The target, an MBG domain-containing protein from Pseudomonas aeruginosa: ALLNVIADAKTKVYGDADPSLTYQVSGLKNGDTAGAVLNGGSLSRVAGENVGVYGINQGDLALNSGNYDLSYQGNNLTSA
The starting binder, a nanobody numbered straight along its chain: EVQLVESGGGVVQPGGSLRLSCAASGSISSIVEMAWYRQAPGKQRELVALIKSDGTTQSADSVKGRFTISRVNAKDTVYLQMNSLRPEDTALYYCYMEDERGDWVTVYWGQGTLVTVSS

Folding the sequences together gives this model.
């Protein structure tokens, strides 16, 4: 089955600490939870502190189940 | 925006106990799973214990019989009672929650609370 992971868009004010990187999951079957199917890994983002747009990458988030295929869709952290 | 806030971490001696707590700072309408993960230096984050909305729990083999996960049904709060602590339990402990809306699950992570087991 296809498991979709979509990163949430984030914003911050220049000089502030980064927000937590969060994501949404779809395609779970048979009452599985995202925690049971994924490995507890973290998203990451492109480095940089200047005002700008920084991609949010899959990081070390990965499947912990052979019953799914993972599709990751990134998003941006915008510093303004 | 919902944020998870952990508390209860600290330094304890081997054989000691700690109780971690985690509360959501916003409204989460349909929590389907709450959990605790941990990450020791040089290791990937690993599941410690989870509790589903139907009350079902699971624990990692390394903590079975020592750690107990629980939740307060009237609140978006989850606890981890950690007994008989060992040096290998030293890690940053993360709160985790899943909120289900339609076909989508939103995953929330806390910032982590440090547990150090050292003599």
């Amino acid at each position: 089955a296809l498991l979709n992971v979509i990163a949430d868009a984030k914003t911050k004010v220049y000089g502030d600490a980064d927000p937590s990187l969060t994501y949404q999951v779809s395609g779970l079957k048979n009452g599985d939870t995202a925690g049971a199917v994924l490995n507890g890994g973290s998203l990451s983002r492109v480095a940089g502190e200047n005002v700008g747009v920084y991609g949010i990458n899959q990081g070390d988030l990965a499947l912990n189940s052979g019953n799914y295929d993972l599709s990751y869709q990134g998003n941006n952290l915008t510093s303004a | 925006e919902v944020q998870l806030v952990e508390s209860g971490g600290g330094v304890v001696q081997p054989g000691g106990s700690l109780r971690l707590s985690c509360a959501a700072s916003g409204s989460i309408s349909s929590i389907v799973e709450m959990a605790w993960y941990r990450q020791a230096p040089g290791k990937q984050r690993e599941l410690v214990a989870l509790i589903k909305s139907d009350g079902t729990t699971q624990s990692a083999d390394s903590v079975k019989g020592r750690f107990t996960i629980s939740r307060v049904n009237a609140k978006d709060t989850v606890y981890l009672q950690m007994n008989s602590l060992r040096p290998e339990d030293t890690a940053l402990y993360y709160c985790y929650m899943e909120d289900e809306r339609g076909d989508w699950v939103t995953v929330y992570w806390g910032q982590g609370t440090l547990v150090t087991v050292s003599s």

The site on the target combines a strand, Tyr23 to Ser26, with a small helical turn, Ala34 to Ala36, and the loops around them, including the glycine-rich stretch Asn39 to Ser42. In the starting design, the binder's CDR3 does much of the work. Val105 and Val107 pair backbone to backbone with the target's Val25 and Tyr23, Trp104 spreads over Ile6, Gln24, Val25 and Ser26, and Tyr96 and Glu98 reach the turn. Glu33 in CDR1 hydrogen-bonds to Thr33, while the framework residues Tyr37 and Arg45 contact the glycines. Every structure here is a computer model, and every verdict on binding comes from a predicted interface score, not an experiment.

The first step pairs Ser30Arg in CDR1 with Thr56Ser in CDR2. Together they seem to leave predicted affinity intact. Neither original residue has a lasting contact with the target, and neither replacement finds one. The only recorded change is elsewhere, where the binder's Arg45 stops packing on Gly40. Adding a charge at 30 and trimming a methyl at 56 probably matter little because both positions sit away from the contacts. The working design stays as it was.

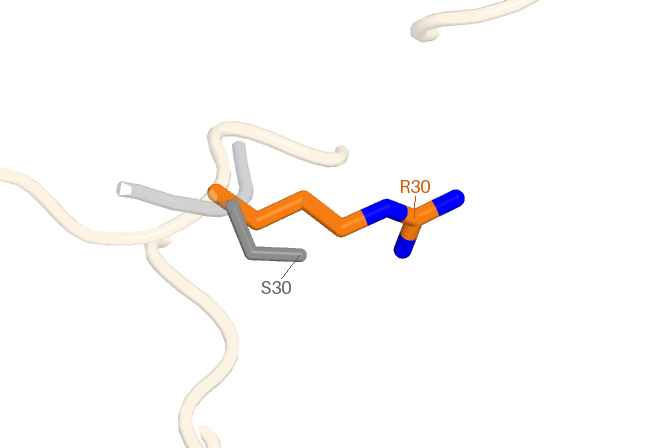
Ser30Arg, with the old side chain in gray and the new one in orange; target residues would be blue, but none lies close enough to be drawn. Only one of the repeated predictions is pictured each time, with dashes for its possible hydrogen bonds; only those that persist from model to model count as bonds in the text.

Next come two neighboring CDR3 edits, Thr106Ile and Val107Asp. Should both be made, the prediction is that recognition of the target will deteriorate badly. Thr106 packs on Gln24, and Val107 pairs with Tyr23 through its backbone while its side chain rests on the same tyrosine. With the edits, the model no longer places the binder reliably, so the new contacts can't be read. A charged aspartate is likely a poor substitute for valine against Tyr23's ring, though the two edits can't be separated. Neither is kept.

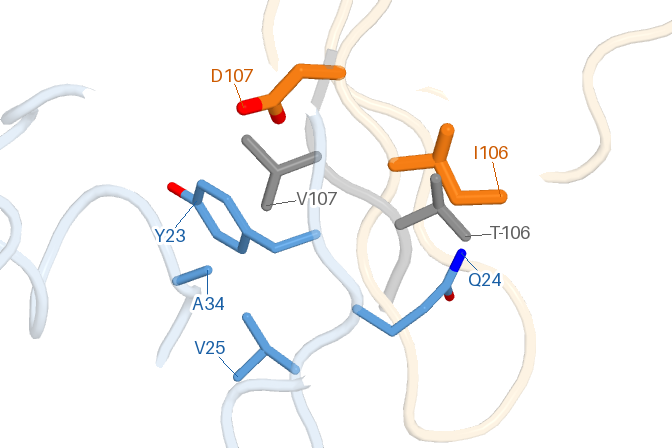
Thr106Ile and Val107Asp, with the target's Tyr23, Gln24, Val25 and Ala34.

The following step changes Tyr96Leu and Glu98Gln, both in CDR3. If the binder takes on this pair, its predicted engagement with the target will likely be impaired. Tyr96 hydrogen-bonds to the backbone of Gly35 and packs on it; Glu98 hydrogen-bonds to the backbone of Ala34 and Gly35 and packs on Thr33 and Ala34. The edited version has no trustworthy pose. Leucine can't make a side-chain hydrogen bond, which may be part of the loss, but glutamine's share is unknown. The working design is unchanged.

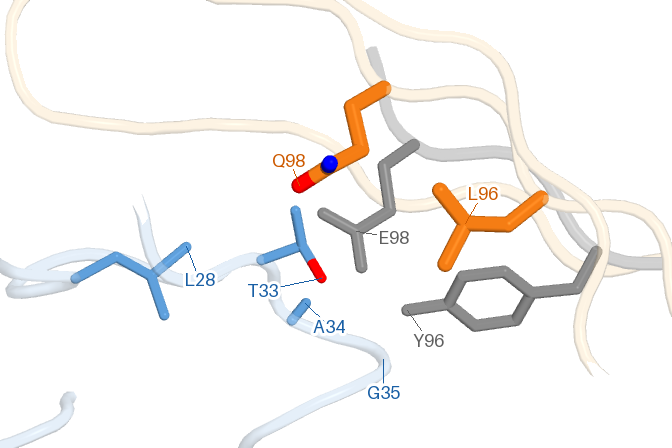
Tyr96Leu and Glu98Gln, with the target's Leu28, Thr33, Ala34 and Gly35.

Now Thr56Arg in CDR2 is combined with Trp104Thr in CDR3. When you put both into the binder, predicted affinity for the target holds. Residue 56 has no firm contact before or after. At 104, the broad tryptophan packing on Ile6, Gln24, Val25 and Ser26 shrinks to threonine packing on Ser26 alone. The large aromatic surface therefore may not be essential, unless the arginine is making up for its loss. With no gain, neither edit is carried forward.

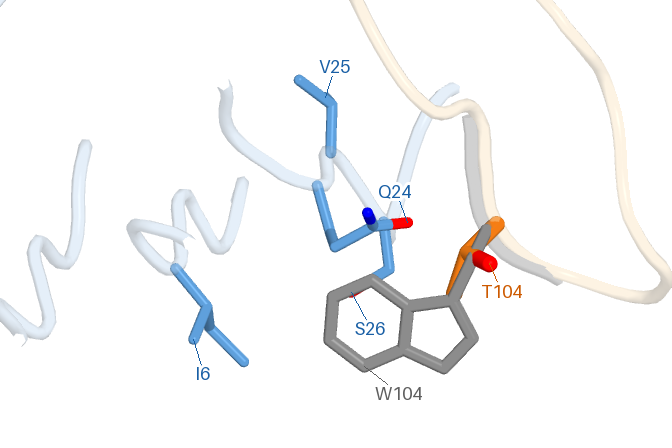
Trp104Thr, with the target's Ile6, Gln24, Val25 and Ser26.

Two more CDR3 edits follow: Trp104Ile and Val107Thr. As a pair they seem to enhance predicted affinity, and both join the working design. Ile104 keeps only the packing on Gln24. Thr107 still packs on Tyr23, and its side chain now hydrogen-bonds to that residue's backbone, replacing the backbone pairing valine had. Val105 gains packing on Val25, while Arg45 and Thr106 lose theirs on Gly40 and Gln24. Threonine's polar group offers a bond valine can't, a plausible benefit, but the credit belongs to the pair.

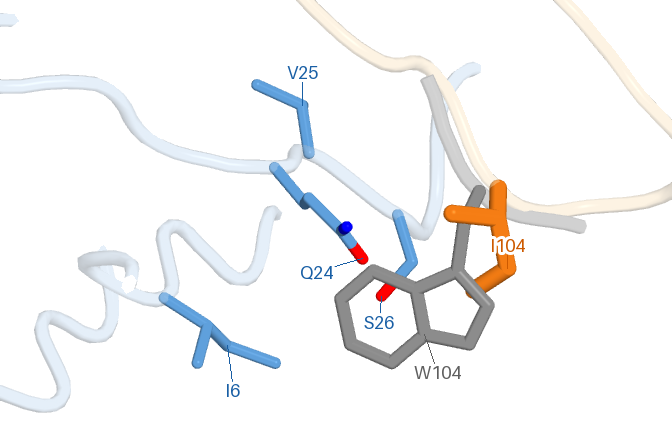
Trp104Ile, with the target's Ile6, Gln24, Val25 and Ser26.

Tyr96Trp and Thr106Val are tried next, again in CDR3. Should they be made, the prediction is that recognition of the target will deteriorate sharply. Tyr96 is bonded to the backbone of Gly35 and packed against it, while Thr106 now only grazes Gln24. The model finds no dependable arrangement for the edited binder. Tryptophan is aromatic too, but bulkier than tyrosine, and may not fit in the same space; valine also removes a polar group at 106. Both edits are dropped.

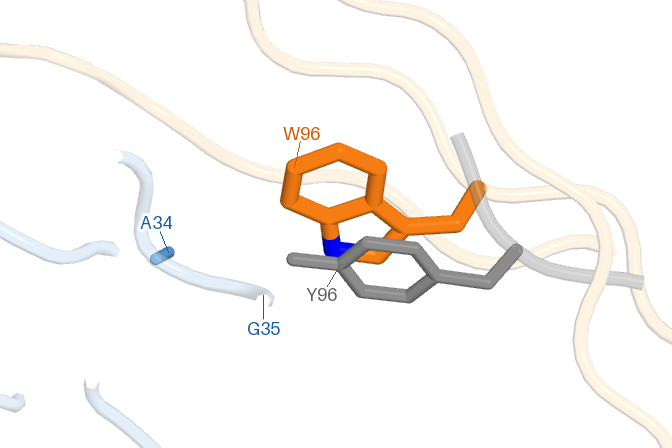
Tyr96Trp, with the target's Ala34 and Gly35.

The next pair is Glu98Phe and Asp103Ser, also in CDR3. If the binder takes them on, its predicted engagement with the target will likely be severely impaired. Glu98 holds the backbone of Ala34 and Gly35 and packs on Thr33 and Ala34; Asp103 lies only lightly against Val25, Ser26 and Gly27. Once again, the edited complex has no pose worth trusting. Phenylalanine can't supply glutamate's hydrogen bonds, a likely cost, though serine at 103 could contribute. The working design keeps Glu98 and Asp103.

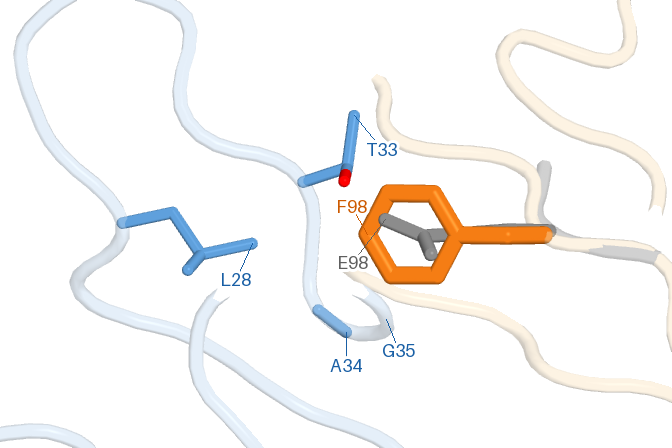
Glu98Phe, laid onto the earlier design's pose, with the target's Leu28, Thr33, Ala34 and Gly35.

Attention moves to Val32Thr in CDR1 and Gln58Lys in CDR2. When you put both into the binder, predicted affinity for the target rises by a large margin, and both are carried forward. Val32 just brushes Thr33, and Thr32 has no lasting contact; residue 58 has none either way. The gains appear elsewhere. Thr107 regains backbone pairing with Tyr23, and Trp109 forms a backbone hydrogen bond to Ser20 and another bond to Tyr23, while Val105 loses its packing on Val25. The contacts don't show how the edits bring this about.

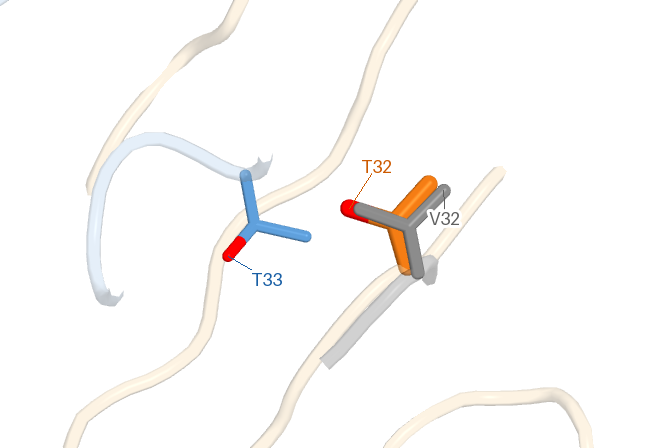
Val32Thr, with the target's Thr33.

The next step applies Thr32Ile in CDR1 and Thr107Val in CDR3. Together they seem to diminish predicted affinity greatly. Ile32 touches Thr33 only faintly. Val107 keeps the backbone pairing and the packing on Tyr23 but loses the side-chain hydrogen bond to that residue's backbone. Tyr96 also stops packing on Gly35, and Gly110 loses its backbone bond to Ser20. Losing threonine's polar group probably hurts, but Ile32 may share the blame. Both threonines stay.

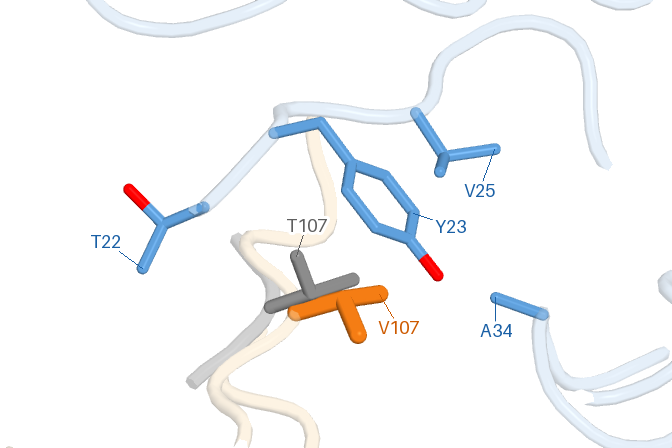
Thr107Val, with the target's Thr22, Tyr23, Val25 and Ala34.

Thr56Arg returns, this time beside Glu100Lys in CDR3. Should both be made, the prediction is that recognition of the target will improve, and the working design takes them on. Neither position has a firm target contact before or after, and Ile104 even loses its packing on Gln24. The target carries more acidic than basic residues, so added positive charge on the binder may help from a distance. That remains tentative, since the earlier pairs containing Ser30Arg or Thr56Arg left the prediction about level.

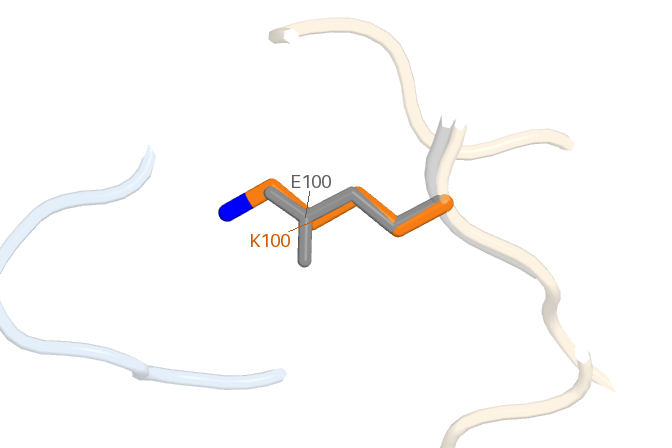
Glu100Lys, with no target residue close enough to be drawn.

Glu33Leu in CDR1 is now joined by Ile104Gly in CDR3. If the binder takes on these edits, its predicted engagement with the target will likely be heavily impaired. Glu33 hydrogen-bonds to Thr33 and packs on it; leucine keeps only the packing. Ile104 grazes Gln24 and Val25, and glycine grazes Val25 alone. Arg45 gains packing on Gly40, but Val105 loses Leu28, Trp109 loses Thr22 and Gly110 loses its bond to Ser20. Leucine's lack of a polar group is a likely factor, not a proven one. Neither edit is kept.

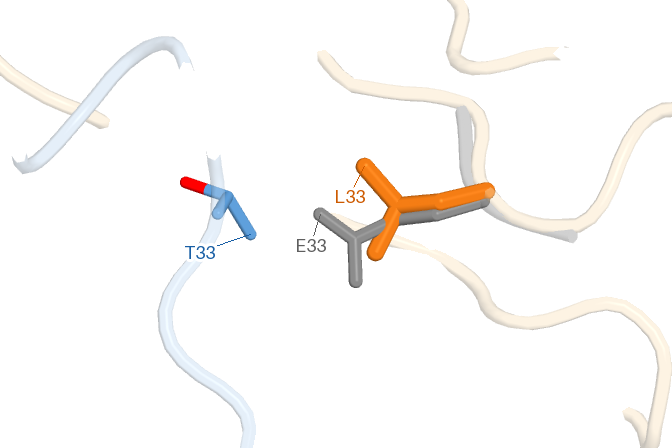
Glu33Leu, with the old binder laid onto the new pose, and the target's Thr33.

Next, Ile104Trp and Thr107Val are made together in CDR3. When you put them into the binder, predicted affinity for the target falls steeply. Trp104 packs widely, on Asn4, Ile6, Gln24, Val25 and Ser26, and Tyr37 gains packing on Gly35. Yet the whole pose shifts. Val107 lacks threonine's side-chain bond to Tyr23's backbone, Glu33 loses its bond to Thr33, Arg45 loses its bond to Ser42, and Tyr37 leaves Gly40. The bulky tryptophan may force the shift, so more contact at one spot needn't mean a better interface. The working design stands.

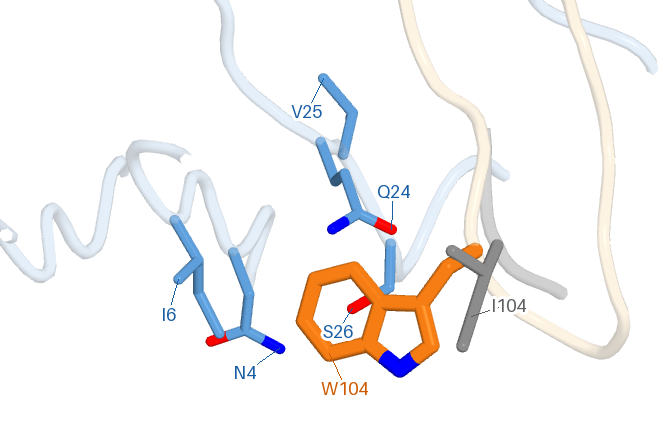
Ile104Trp, with the target's Asn4, Ile6, Gln24, Val25 and Ser26.

Tyr96Ile and Val105Asn are the next CDR3 pair. Together they seem to diminish predicted affinity strongly. Tyr96 bonds to the backbone of Gly35 and packs there, while Val105 pairs its backbone with Val25 and packs on Leu28. The model offers no convincing pose for the edited binder. Isoleucine can't make tyrosine's hydrogen bond, and polar asparagine is probably less at home beside greasy Leu28. Which matters more is open, and both originals remain.

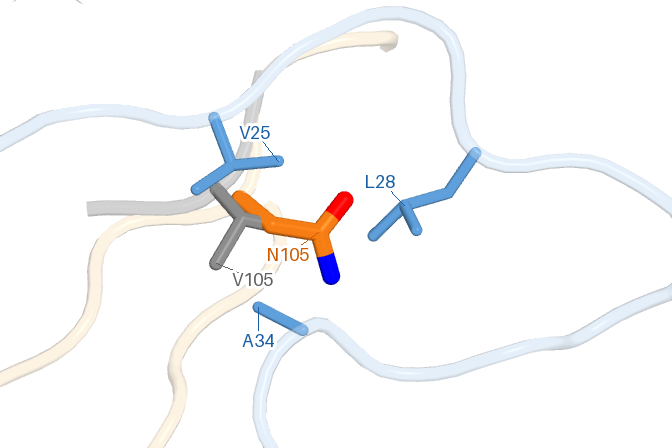
Val105Asn, with the target's Val25, Leu28 and Ala34.

Ile28Glu in CDR1 is then paired with Thr107Val in CDR3. Should both be made, the prediction is that recognition of the target will deteriorate markedly. Residue 28 has no firm contact in either form. Val107 keeps its backbone pairing and adds packing on Val25, but loses the side-chain bond to Tyr23's backbone. Tyr37 moves from Gly40 to Gly35 and bonds to Thr33, Arg45 packs on Gly40, and Glu33 loses all its hold on Thr33. The missing threonine bond is again a plausible cause, with Glu28's part unknown. Neither edit goes forward.

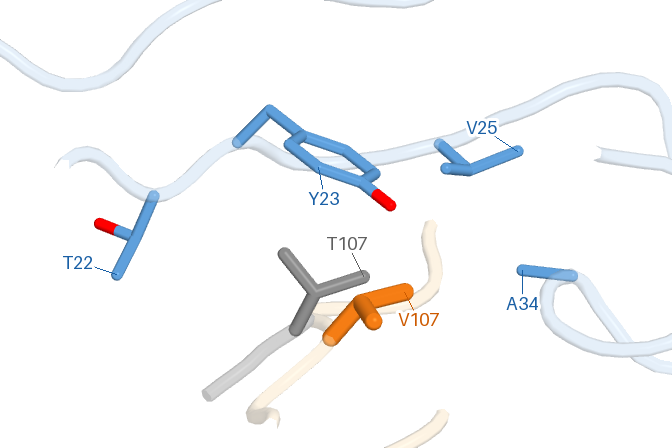
Thr107Val, with the target's Thr22, Tyr23, Val25 and Ala34.

Asp103Ser comes back, now with Val105Pro. If the binder takes on this CDR3 pair, its predicted engagement with the target will likely be profoundly impaired. Asp103 makes only slight contact with Val25, Ser26 and Gly27, whereas Val105 pairs with Val25 through its backbone and packs on Leu28. The model can't settle the edited complex. Proline is a poor partner in backbone pairing, which may explain much of the drop, but serine's effect isn't isolated. The working design is unchanged.

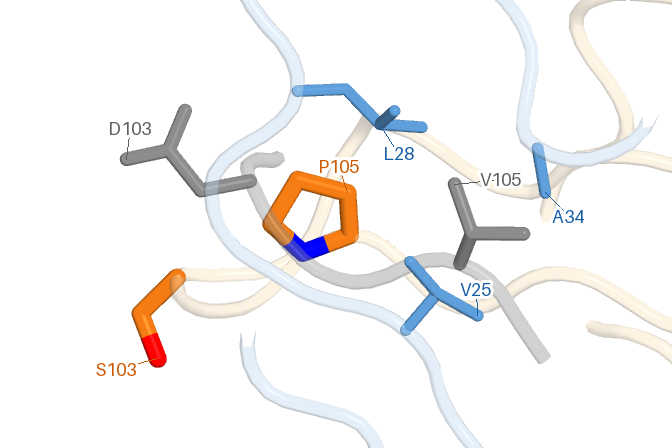
Asp103Ser and Val105Pro, with the target's Val25, Leu28 and Ala34.

The next edits are Glu98Asn and Tyr108Leu, both in CDR3. When you put them into the binder, predicted affinity for the target falls a long way. Asn98 loses every steady contact glutamate had, while residue 108 merely skims Thr22 in either form. Tyr96 also loses its bond and packing at Gly35, and Val105 leaves Leu28. New contacts, from Glu33 to the backbone of Gly35, Arg45 to Gly41 and Trp109 to Tyr23, don't make up for it. Asparagine is shorter than glutamate and may not reach. Both edits are set aside.

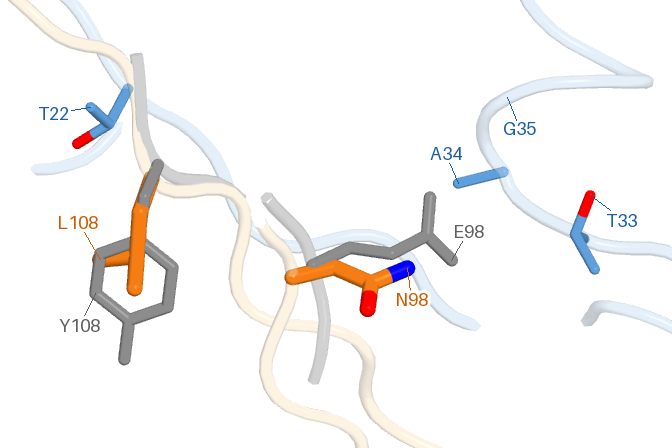
Glu98Asn and Tyr108Leu, with the target's Thr22, Thr33, Ala34 and Gly35.

Val105Tyr and Thr107Pro follow in CDR3. Together they seem to diminish predicted affinity drastically. Tyr105 keeps the backbone pairing with Val25 and packs on both Val25 and Leu28. Pro107 still packs on Tyr23 but loses both kinds of hydrogen bond to it. Tyr37 gains a bond to Gly35's backbone and Ile104 packs on Gln24, while Arg45 loses packing on Ser42 and Trp109 loses its backbone bond to Ser20 and its packing on Thr22. Proline's lack of a polar side chain likely hurts; the larger Tyr105 may too. The working design keeps its valine and threonine.

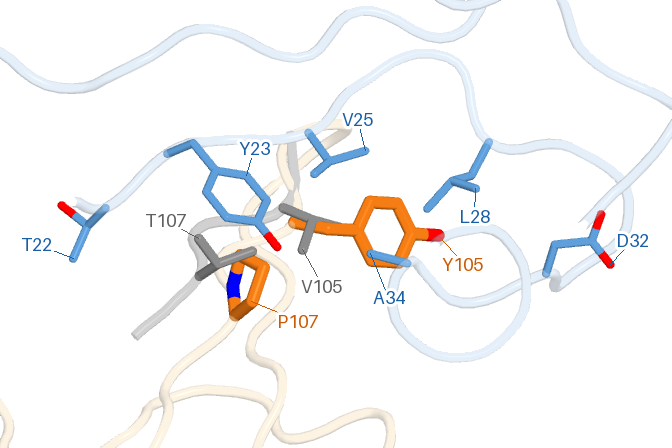
Val105Tyr and Thr107Pro, with the target's Thr22, Tyr23, Val25, Leu28, Asp32 and Ala34.

Glu98Gly is next, alongside Thr107Arg. Should both be made, the prediction is that recognition of the target will deteriorate severely. Gly98 has no steady contact, and Tyr96 again loses its hold on Gly35. Arg107 is busy: it bonds to Tyr23 and to the backbone of Asn39, and packs on Tyr23, Val25, Ala34 and Leu38. But the backbone pairing at 107 is gone. Glu33's new bond to Gly35's backbone and Ile104's packing on Gln24 don't rescue the prediction. With no side chain to bond, glycine can't replace glutamate, a likely part of the loss. Neither edit is adopted.

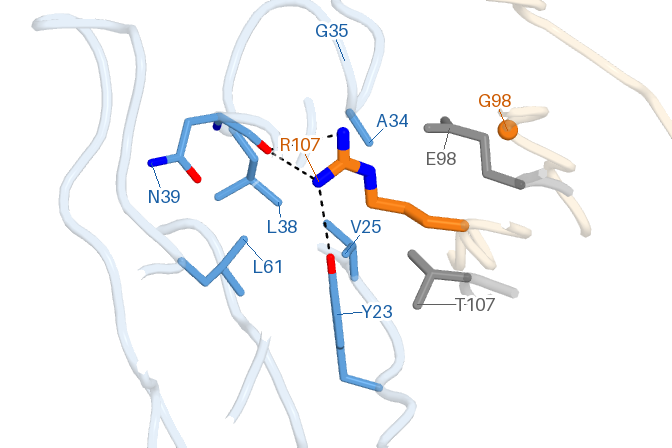
Glu98Gly and Thr107Arg, with the target's Tyr23, Val25, Ala34, Gly35, Leu38, Asn39 and Leu61.

The best design overall is therefore the one carrying Val32Thr, Thr56Arg, Gln58Lys, Glu100Lys, Trp104Ile and Val107Thr, and it is predicted to bind far better than the start: EVQLVESGGGVVQPGGSLRLSCAASGSISSITEMAWYRQAPGKQRELVALIKSDGRTKSADSVKGRFTISRVNAKDTVYLQMNSLRPEDTALYYCYMEDKRGDIVTTYWGQGTLVTVSS

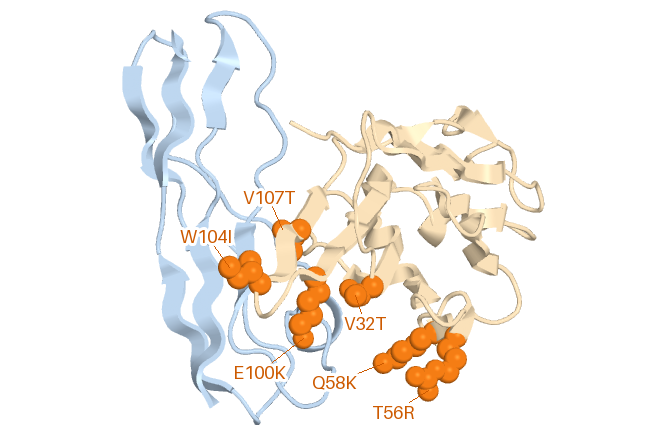
The whole final complex, with the target in pale blue, the binder in pale orange, and the side chains that differ from the start as orange spheres.

What does this target want from a binder? The predictions favor a CDR3 that lies along the Tyr23 to Val25 strand and reaches the turn at Ala34 and Gly35. At 96, they favor tyrosine, which bonds to and packs on Gly35; leucine, isoleucine and tryptophan all came with losses. At 98, they favor glutamate, whose side chain holds the backbone of Ala34 and Gly35. Glutamine, asparagine, phenylalanine and glycine all did worse, though always beside another edit.

Along the strand, position 105 suits a modest greasy residue such as valine, which pairs with Val25 and packs on Leu28; asparagine, proline and tyrosine are best avoided. Position 106 seems to suit threonine near Gln24, with isoleucine and valine both in losing pairs. Position 107 favors threonine, small and polar, able to bond to Tyr23's backbone while keeping the backbone pairing. Valine, aspartate, proline and arginine there all came with large predicted losses in the backgrounds tried.

Position 104 is subtler. Isoleucine sits in the best design, and tryptophan's wider contact isn't needed, but glycine may go too far. In CDR1, Glu33 is worth keeping for its bond to Thr33. Tyr37, Arg45 and Trp109 also touch the target, but no edit tested them directly.

Away from the contacts, threonine at 32, arginine at 56 and lysines at 58 and 100 belong to the favored design. Extra positive charge may suit this rather acidic target, but the edits came in pairs, so that remains a hypothesis. The broader lesson is to protect the specific hydrogen bonds and the strand pairing before chasing more surface.